# Mutating an antibody against a thioredoxin family protein

The target, a thioredoxin family protein from Actinomycetes: MVQVLVLYFASCPNWPEAGRRVRHALDQVGHPETAVTFVPVETDAEAAALGLRGSPTITVDGEDLFPAVLPPAGLSCRIYPTTSGPAGVPDLPDLIAALRERARR

The starting antibody Fv: VH: QVQLVQSGAEVKKPGASVKVSCKASGYTSTWIVIHWVRQAPGQGLEWMGETNPELDQTTYNEKFKGKATMTRDTSTSTAYMELSSLRSEDTAVYYCTIQDVLKGRLAYWGQGTLVTVSS VL: DIVMTQTPLSLSVTPGQPASISCRSSQSFSNPIALAFIEWYLQKPGQSPKLLIYKLSNRASGVPDRFSGSGSGTGFTLKISRVEAEDVGVYYCFQGFTPPPTFGGGTKLEIK

Computed backbone of the complex, before any changes:
Amino acid sequence: MVQVLVLYFASCPNWPEAGRRVRHALDQVGHPETAVTFVPVETDAEAAALGLRGSPTITVDGEDLFPAVLPPAGLSCRIYPTTSGPAGVPDLPDLIAALRERARR
Amino acid sequence: QVQLVQSGAEVKKPGASVKVSCKASGYTSTWIVIHWVRQAPGQGLEWMGETNPELDQTTYNEKFKGKATMTRDTSTSTAYMELSSLRSEDTAVYYCTIQDVLKGRLAYWGQGTLVTVSS
Amino acid sequence: DIVMTQTPLSLSVTPGQPASISCRSSQSFSNPIALAFIEWYLQKPGQSPKLLIYKLSNRASGVPDRFSGSGSGTGFTLKISRVEAEDVGVYYCFQGFTPPPTFGGGTKLEIK
Repeated sequence: MVQVLVLYFASCPNWPEAGRRVRHALDQVGHPETAVTFVPVETDAEAAALGLRGSPTITVDGEDLFPAVLPPAGLSCRIYPTTSGPAGVPDLPDLIAALRERARR
Repeated sequence: QVQLVQSGAEVKKPGASVKVSCKASGYTSTWIVIHWVRQAPGQGLEWMGETNPELDQTTYNEKFKGKATMTRDTSTSTAYMELSSLRSEDTAVYYCTIQDVLKGRLAYWGQGTLVTVSS
Repeated sequence: DIVMTQTPLSLSVTPGQPASISCRSSQSFSNPIALAFIEWYLQKPGQSPKLLIYKLSNRASGVPDRFSGSGSGTGFTLKISRVEAEDVGVYYCFQGFTPPPTFGGGTKLEIK
């Protein structure tokens, strides 16, 4: 079973949109039954323990979905590279590709 | 301040269906994940499923797929759970609960709705 | 499904004495995030369940500091440092990480 989490720090505004895009990507890759769960992270100790590497952080089975360049753990707003430039959330094609690759493991 | 008010007790015959409602008030967050929990008489608690209206996401415990249908009406802040093809073993108290964004998954509980299925 | 096994099934305690309730999961949670989904609930006689502990060890609003939660791996513990009469009821552990979320079977606390 795939566990999909959106870890977030409430002061960063992008976690709702991240959740919506992840839901959309999971539906497109054929996993409509896989829930997306939001996990609020409030302290630096929680960020280190739970693996919040800037908000939002998207994990699949406890691993960051975008591991190629991980920012340090912390209560900061995360920047994702996209084809349209840096953004606060991954774009949908990158989410679909990452979820498909994760499912092959 | 958060209140969950459920519809009243129901007595049904086997084969019927029932729709339990759960009206939420006093909650200021736009993120309200609504859960349903069953408690058969003299028994423990059993998670049935959840609805996340922001994500248009409904997740069922596999045990209750086909038995329960969970819906909501955001304009009235009301969640519904319909149980179909009722059997005597569906006799239970059914609770709705809501998640608190900063707290646990089942932070606030309704008063429960007793559904009795008898011939 | 993850089975959460509680011990003891019932507990009779003299007021002022400590109590300890154990909860064991049928599988170890390999993901350390799983501990953020360990919770405890109390159902007092004639009432709906209420949240006591979330994120393994955080007390819910209004819960006295005599309640504490801890654990790791497969073993989780709720402790009451000094039991009071208002603590009677059935205690449930809960895991919300591995679908479907599951409760323990319950531990009934009574006053001796």

The site centres on target strands carrying Leu5, Tyr8 and Val36 through Pro40. Helices contribute Trp15, Arg20, Arg23, Glu46 and Leu50, while loops supply Gln3, Ala35 and Glu42.

Antibody residues are labelled heavy or light and numbered sequentially along each chain; all others belong to the target. Every structure and binding effect here is computed, not measured. Each step is compared with the incumbent, the best design so far.

## Step 1: heavy p.Leu102Met

Problem: Heavy Leu102, in CDR-H3, rests against target Glu42. How would you characterise the impact of methionine on the bound state?

Solution: The bound state is predicted to be essentially unaltered, and the incumbent stays. Methionine also rests against Glu42, so one nonpolar side chain apparently stands in for another of similar size.

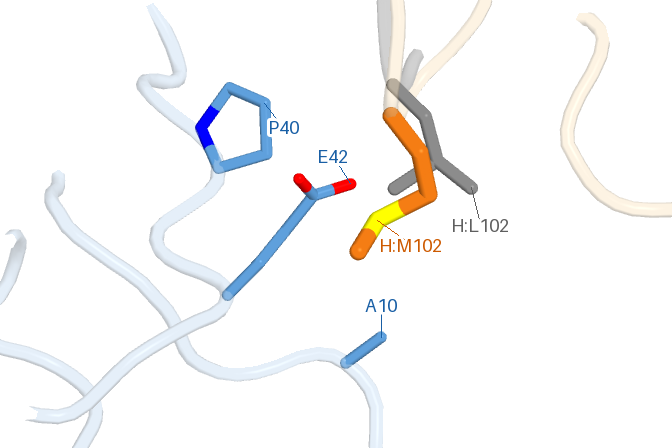
Heavy p.Leu102Met, with the old side chain in gray, the new one in orange, and target Ala10, Pro40 and Glu42 in blue. Each close-up shows one of several predicted models, with close polar atoms joined by dashes; a bond that most other predictions lack is treated as absent in the text.

## Step 2: light p.Ala36Phe

Problem: Light Ala36, in CDR-L1, contacts target Leu50. Is the phenylalanine variant an improvement over the incumbent?

Solution: Yes, a predicted improvement, and it becomes the incumbent. Phenylalanine keeps the Leu50 contact and also reaches Glu46. Its ring probably covers helix surface that a methyl group leaves exposed.

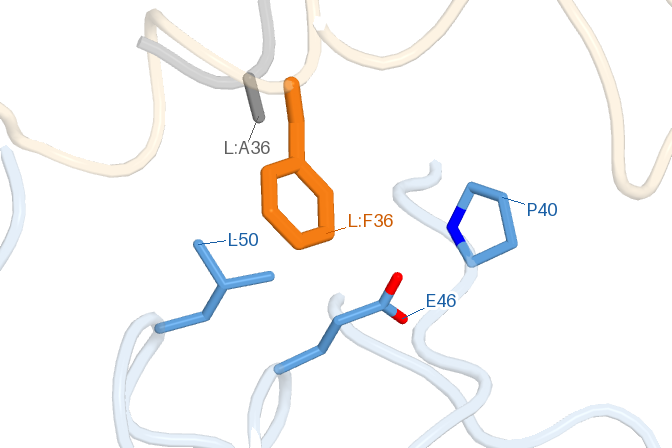
Light p.Ala36Phe beside target Pro40, Glu46 and Leu50.

## Step 3: heavy p.Leu55Ser

Problem: Heavy Leu55, in CDR-H2, nestles among target Gly19, Arg20, Arg23, Val36 and Phe38. How would you describe the impact of serine on binding?

Solution: Strongly negative, the prediction says, so the incumbent stays. The variant cannot be placed reliably on the target. A small polar side chain plausibly fails to fill the space between helix and strand.

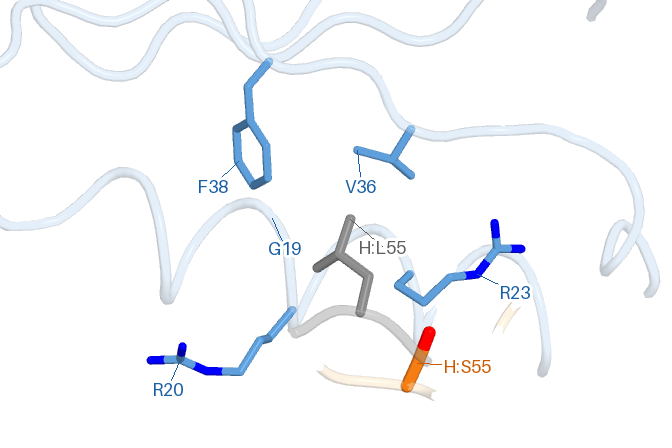
Heavy p.Leu55Ser, overlaid on the earlier design's pose, with target Gly19, Arg20, Arg23, Val36 and Phe38.

## Step 4: heavy p.Leu55Val

Problem: Heavy Leu55 spans from the target's Arg20 helix to Val36 and Phe38. In which direction does valine push binding?

Solution: Sharply downward in the model, and leucine stays. Valine keeps the other contacts but misses Val36, and heavy Gln57 no longer lies against Arg23. Being hydrophobic seems insufficient without leucine's reach and shape.

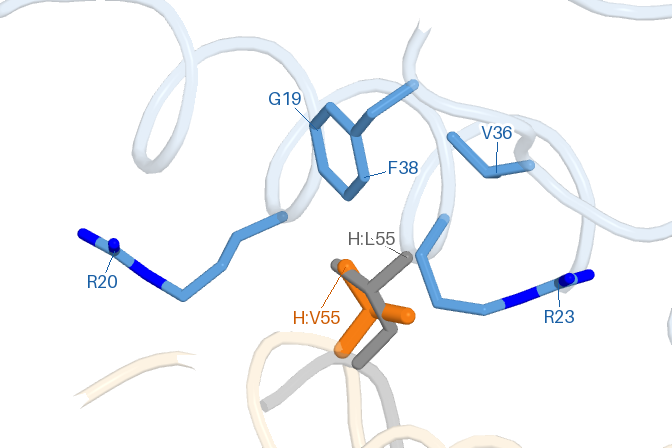
Heavy p.Leu55Val among target Gly19, Arg20, Arg23, Val36 and Phe38.

## Step 5: heavy p.Leu55Trp and light p.Phe97Asn

Problem: Heavy Leu55 sits between target helix and strand, while light Phe97, in CDR-L3, lies against Gln3 and hydrogen-bonds to it through its own backbone. What do tryptophan and asparagine, respectively, do to the bound state?

Solution: It is predicted to be greatly destabilised, and neither mutation is kept. No trustworthy pose emerges. Tryptophan may be too bulky, or asparagine may give up useful packing, but their effects cannot be separated.

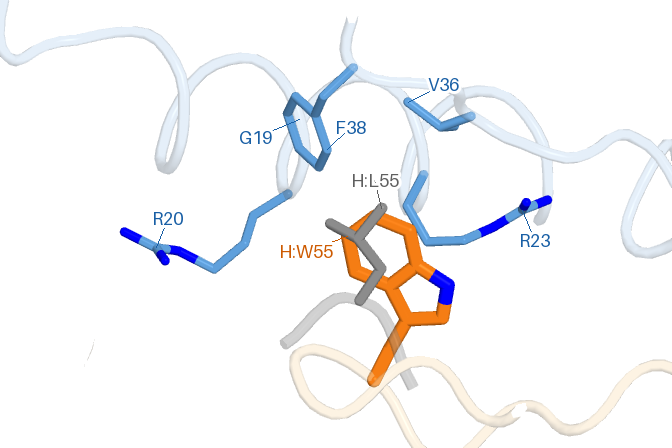
Heavy p.Leu55Trp with target Gly19, Arg20, Arg23, Val36 and Phe38.

## Step 6: light p.Phe36Ile

Problem: Light Phe36 covers target Glu46 and Leu50. Does the isoleucine variant improve on the incumbent?

Solution: No, it is predicted to be on par, so phenylalanine stays. Isoleucine contacts only Leu50, which suggests that nonpolar bulk beyond alanine matters more than aromaticity or the Glu46 contact.

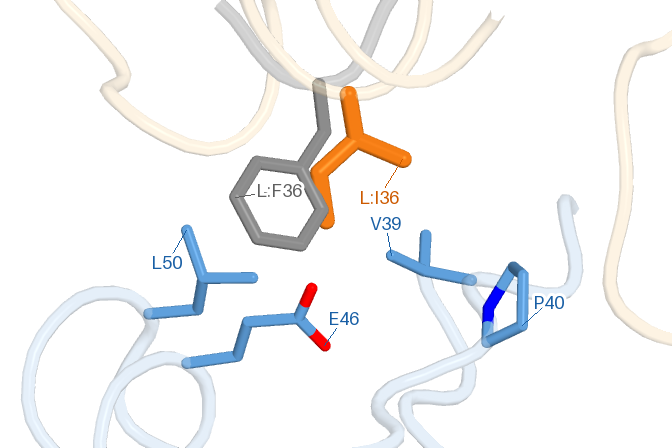
Light p.Phe36Ile beside target Val39, Pro40, Glu46 and Leu50.

## Step 7: heavy p.Leu102Arg

Problem: In the incumbent, heavy Leu102 only grazes target Ala10, Pro40 and Glu42. How would you describe arginine's impact on binding?

Solution: Positive, by prediction, and the mutation is carried forward. Arginine settles against Trp15. Its long, positively charged side chain suits an aromatic surface, and may help by finding a partner that leucine and methionine miss.

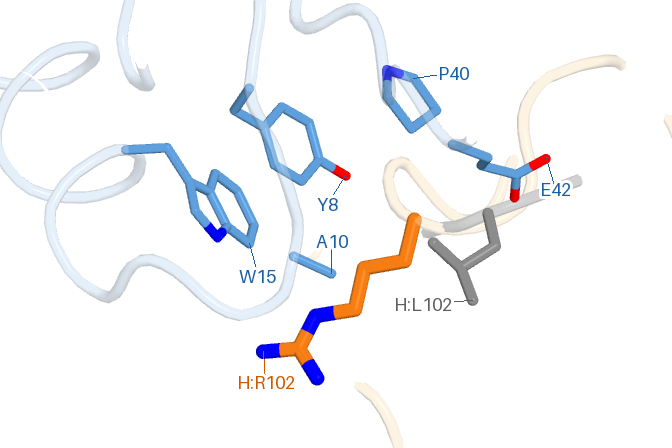
Heavy p.Leu102Arg with target Tyr8, Ala10, Trp15, Pro40 and Glu42.

## Step 8: light p.Ser30Thr

Problem: Light Ser30, in CDR-L1, makes no lasting contact with the target. Which way does threonine push binding?

Solution: Nowhere; predicted binding stays about level, and the incumbent remains. Threonine also makes no lasting contact, so its extra methyl group presumably has no target surface to bury.

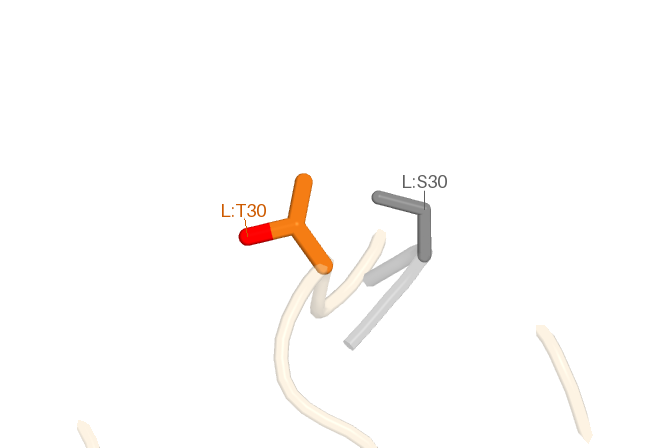
Light p.Ser30Thr, with no target residue close enough to draw.

## Step 9: heavy p.Asn52Tyr and heavy p.Val101Ile

Problem: Heavy Asn52, in CDR-H2, brushes target Phe38. Heavy Val101, in CDR-H3, contacts Tyr8, Trp15 and Phe38, and its backbone hydrogen-bonds to Tyr8. How do tyrosine and isoleucine together affect the bound state?

Solution: Its computed stability hardly changes, and neither is kept. Tyrosine presses against Phe38, while isoleucine retains only the packing against Tyr8. Light Ile33 gains contact with Leu7 and Val39, and light Phe97 with Leu5. Gains and losses may cancel.

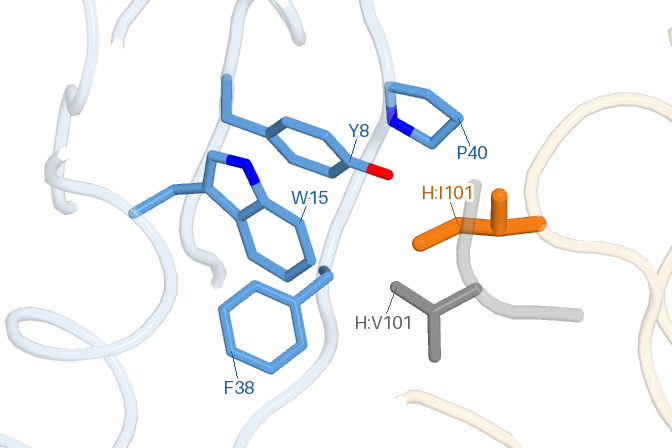
Heavy p.Val101Ile among target Tyr8, Trp15, Phe38 and Pro40.

## Step 10: heavy p.Leu55Tyr, heavy p.Thr59Asp and light p.Phe97Gln

Problem: Heavy Leu55 fills the space by target Val36 and Phe38, heavy Thr59 in CDR-H2 skims Ala35, and light Phe97 engages Gln3. Is this triple variant an improvement?

Solution: No, it is predicted to fall far behind, and the incumbent stays. Its pose is too uncertain to give contacts. Losing heavy Leu55 is a reasonable suspect given steps 3 and 4, although the other mutations may contribute.

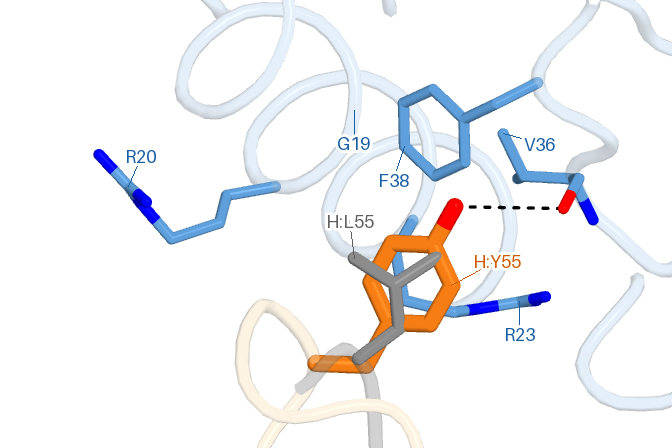
Heavy p.Leu55Tyr with target Gly19, Arg20, Arg23, Val36 and Phe38.

## Step 11: light p.Ala34Ser

Problem: Light Ala34, in CDR-L1, has no consistent target partner. How would you describe serine's impact on binding?

Solution: Negligible, according to the prediction, so the incumbent is unchanged. The added hydroxyl finds no target partner either, which probably explains the indifference.

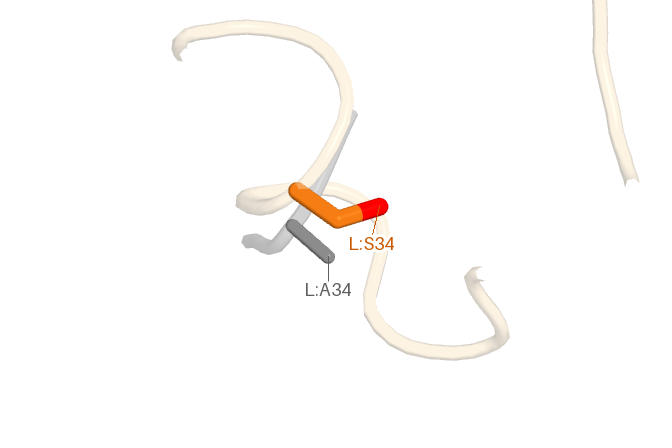
Light p.Ala34Ser, with no target residue within drawing range.

## Step 12: heavy p.Val101Gly and light p.Thr98Val

Problem: Heavy Val101 contacts target Tyr8, Trp15 and Phe38, while light Thr98, in CDR-L3, just reaches Gln3. In which direction do glycine and valine push binding?

Solution: Neither way appreciably in the model, and the incumbent stays. Glycine only grazes Tyr8 and Pro40, and light Val98 has no stable contact. Heavy Trp31 leaves Pro16 but gains packing and a hydrogen bond with Tyr8, heavy Glu54 meets Phe38, and light Lys55 loses its Glu42 salt bridge. Neighbours appear to compensate for the missing side chain.

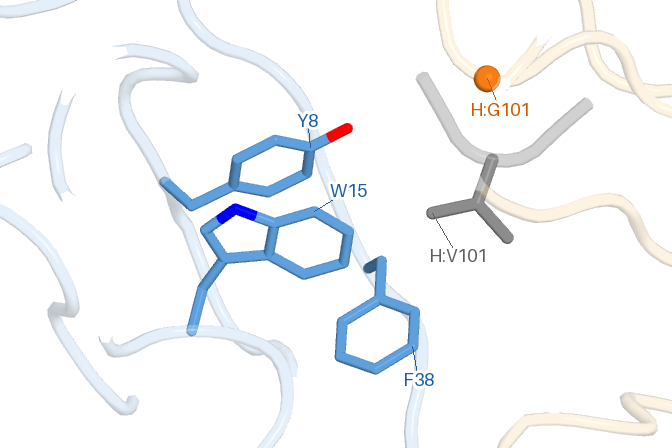
Heavy p.Val101Gly beside target Tyr8, Trp15 and Phe38.

## Step 13: light p.Lys55His

Problem: Light Lys55, in CDR-L2, forms salt bridges with target Glu42 and Glu46 and hydrogen-bonds to the Pro40 backbone. What does histidine do to the bound state?

Solution: The modelled bound state is severely destabilised, so lysine stays. Histidine merely brushes Glu46, while heavy Trp31 loses its packing against Pro16 and heavy Val101 against Tyr8. Shorter and mostly uncharged, histidine probably cannot satisfy this acidic patch.

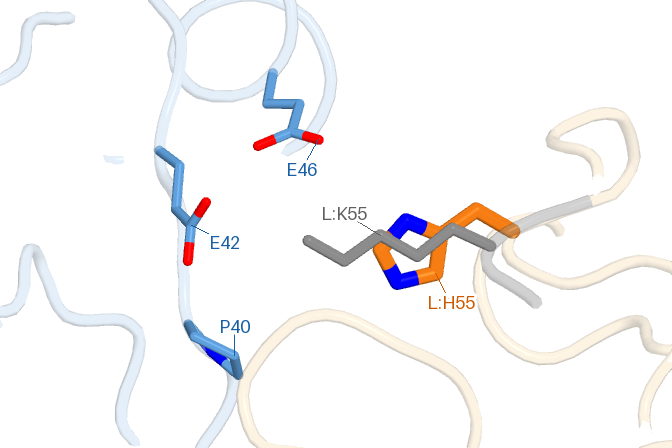
Light p.Lys55His with target Pro40, Glu42 and Glu46.

## Step 14: heavy p.Gln57Glu, heavy p.Ala107Glu and light p.Asn58Lys

Problem: Heavy Gln57, in CDR-H2, lies against target Arg23 and Ala35, hydrogen-bonding to Arg23 and the Val36 backbone. Heavy Ala107, in CDR-H3, has no regular contact, and light Asn58, in CDR-L2, skims Glu46. Do these three charged replacements improve on the incumbent?

Solution: No, they are predicted to be on par, and none is kept. Heavy Glu57 forms a salt bridge with Arg23 while retaining the packing and backbone bond, light Lys58 pairs with Glu46, and heavy Glu107 finds no partner. However, heavy Glu54 loses its Arg20 salt bridge and heavy Val101 its Tyr8 packing. These losses, and the cost of stripping water from charges, may offset the new pairs.

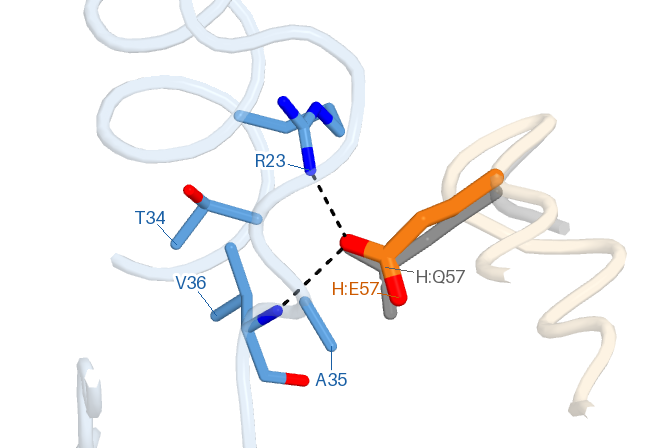
Heavy p.Gln57Glu beside target Arg23, Thr34, Ala35 and Val36.

## Step 15: heavy p.Asn52Phe and light p.Ala34Ser

Problem: Heavy Asn52 scarcely meets target Phe38, and light Ala34 has no lasting contact. How would you describe the joint impact of phenylalanine and serine?

Solution: Positive in the prediction, and both join the incumbent. Heavy Phe52 lies against Phe38, light Ser34 remains unengaged, and heavy Val101 loses its Tyr8 packing. Since serine alone is neutral in step 11, the aromatic contact is the likelier cause. Tyrosine also meets Phe38 in step 9, where its hydroxyl or the accompanying mutation may mask a benefit.

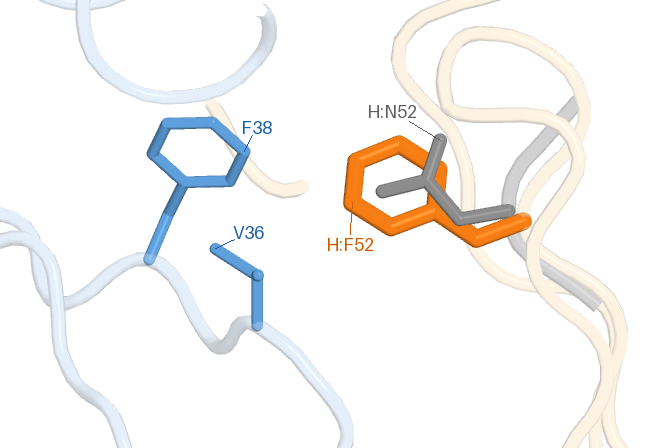
Heavy p.Asn52Phe beside target Val36 and Phe38.

## Step 16: heavy p.Ala107Glu

Problem: Heavy Ala107 has no persistent target contact. Which way does glutamate, on its own, push binding?

Solution: Nowhere; computed binding stays roughly put, and alanine remains. Glutamate does not engage the target either, so its charge probably matters little to the interface.

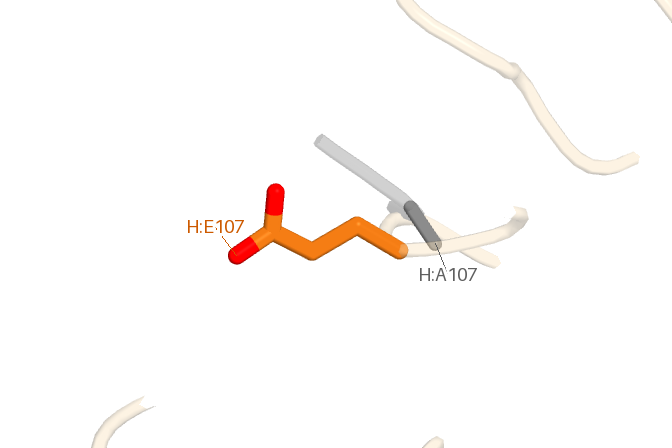
Heavy p.Ala107Glu, with no target residue near enough to show.

## Step 17: heavy p.Gln99Lys, light p.Ser30Thr and light p.Asn31Ser

Problem: Heavy Gln99, in CDR-H3, and light Ser30 lack stable target contacts, while light Asn31, in CDR-L1, grazes Gly62. How would you characterise the impact of these mutations on the bound state?

Solution: The bound state is predicted to be stabilised, and all three are kept. None of the new residues touches the target consistently, so contacts do not explain the gain. Light p.Ser30Thr alone is neutral in step 8, and no single mutation can take the credit.

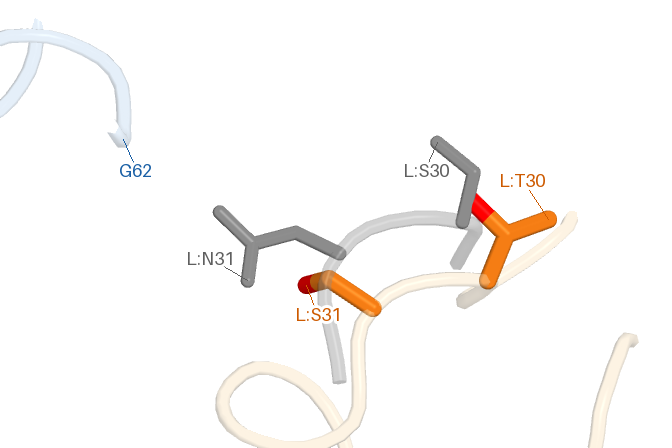
Light p.Asn31Ser and light p.Ser30Thr with target Gly62.

## The resulting design

The best design overall comes from step 17: VH: QVQLVQSGAEVKKPGASVKVSCKASGYTSTWIVIHWVRQAPGQGLEWMGETFPELDQTTYNEKFKGKATMTRDTSTSTAYMELSSLRSEDTAVYYCTIKDVRKGRLAYWGQGTLVTVSS VL: DIVMTQTPLSLSVTPGQPASISCRSSQSFTSPISLFFIEWYLQKPGQSPKLLIYKLSNRASGVPDRFSGSGSGTGFTLKISRVEAEDVGVYYCFQGFTPPPTFGGGTKLEIK

It carries heavy p.Asn52Phe, p.Gln99Lys and p.Leu102Arg, with light p.Ser30Thr, p.Asn31Ser, p.Ala34Ser and p.Ala36Phe. Its predicted binding is far better than that of the starting antibody, and its interface is modelled with confidence.

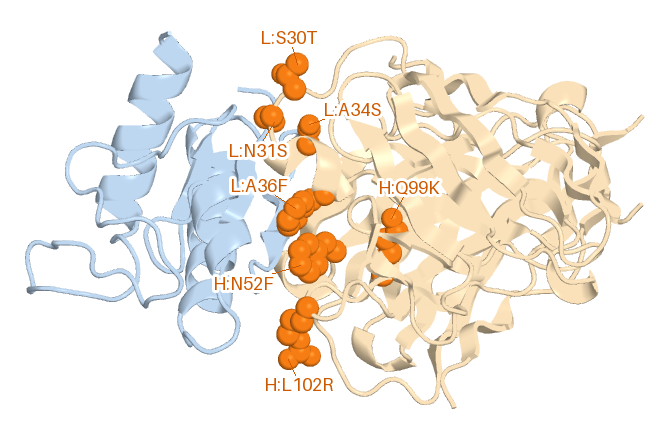
The whole final complex, with the target in pale blue, the antibody in pale orange and the mutated side chains as orange spheres.

## What this target wants

The predictions most clearly favour keeping heavy Leu55, fitted between the target's Arg20 helix and Phe38 strand, and light Lys55, whose long, charged side chain reaches Glu42 and Glu46. They also favour a large nonpolar residue at light 36 against Leu50, arginine at heavy 102 against Trp15 and, probably, phenylalanine at heavy 52 against Phe38.

Around these, heavy Trp31 covers Trp15, Pro16 and Phe38, light Ile33 and light Phe37 cover the strand surface near Val39, and light Phe97 meets Gln3. Heavy Glu54 and heavy Gln57 supply polar partners for Arg20 and Arg23. Heavy 101 appears more tolerant of change.

The predictions argue against shrinking heavy Leu55 or putting histidine at light 55. Large aromatics at heavy 55 combined with polar replacements of light Phe97 also fare badly. Extra salt bridges bring no expected gain when existing contacts are lost alongside them, so each mutation is best judged across the whole interface.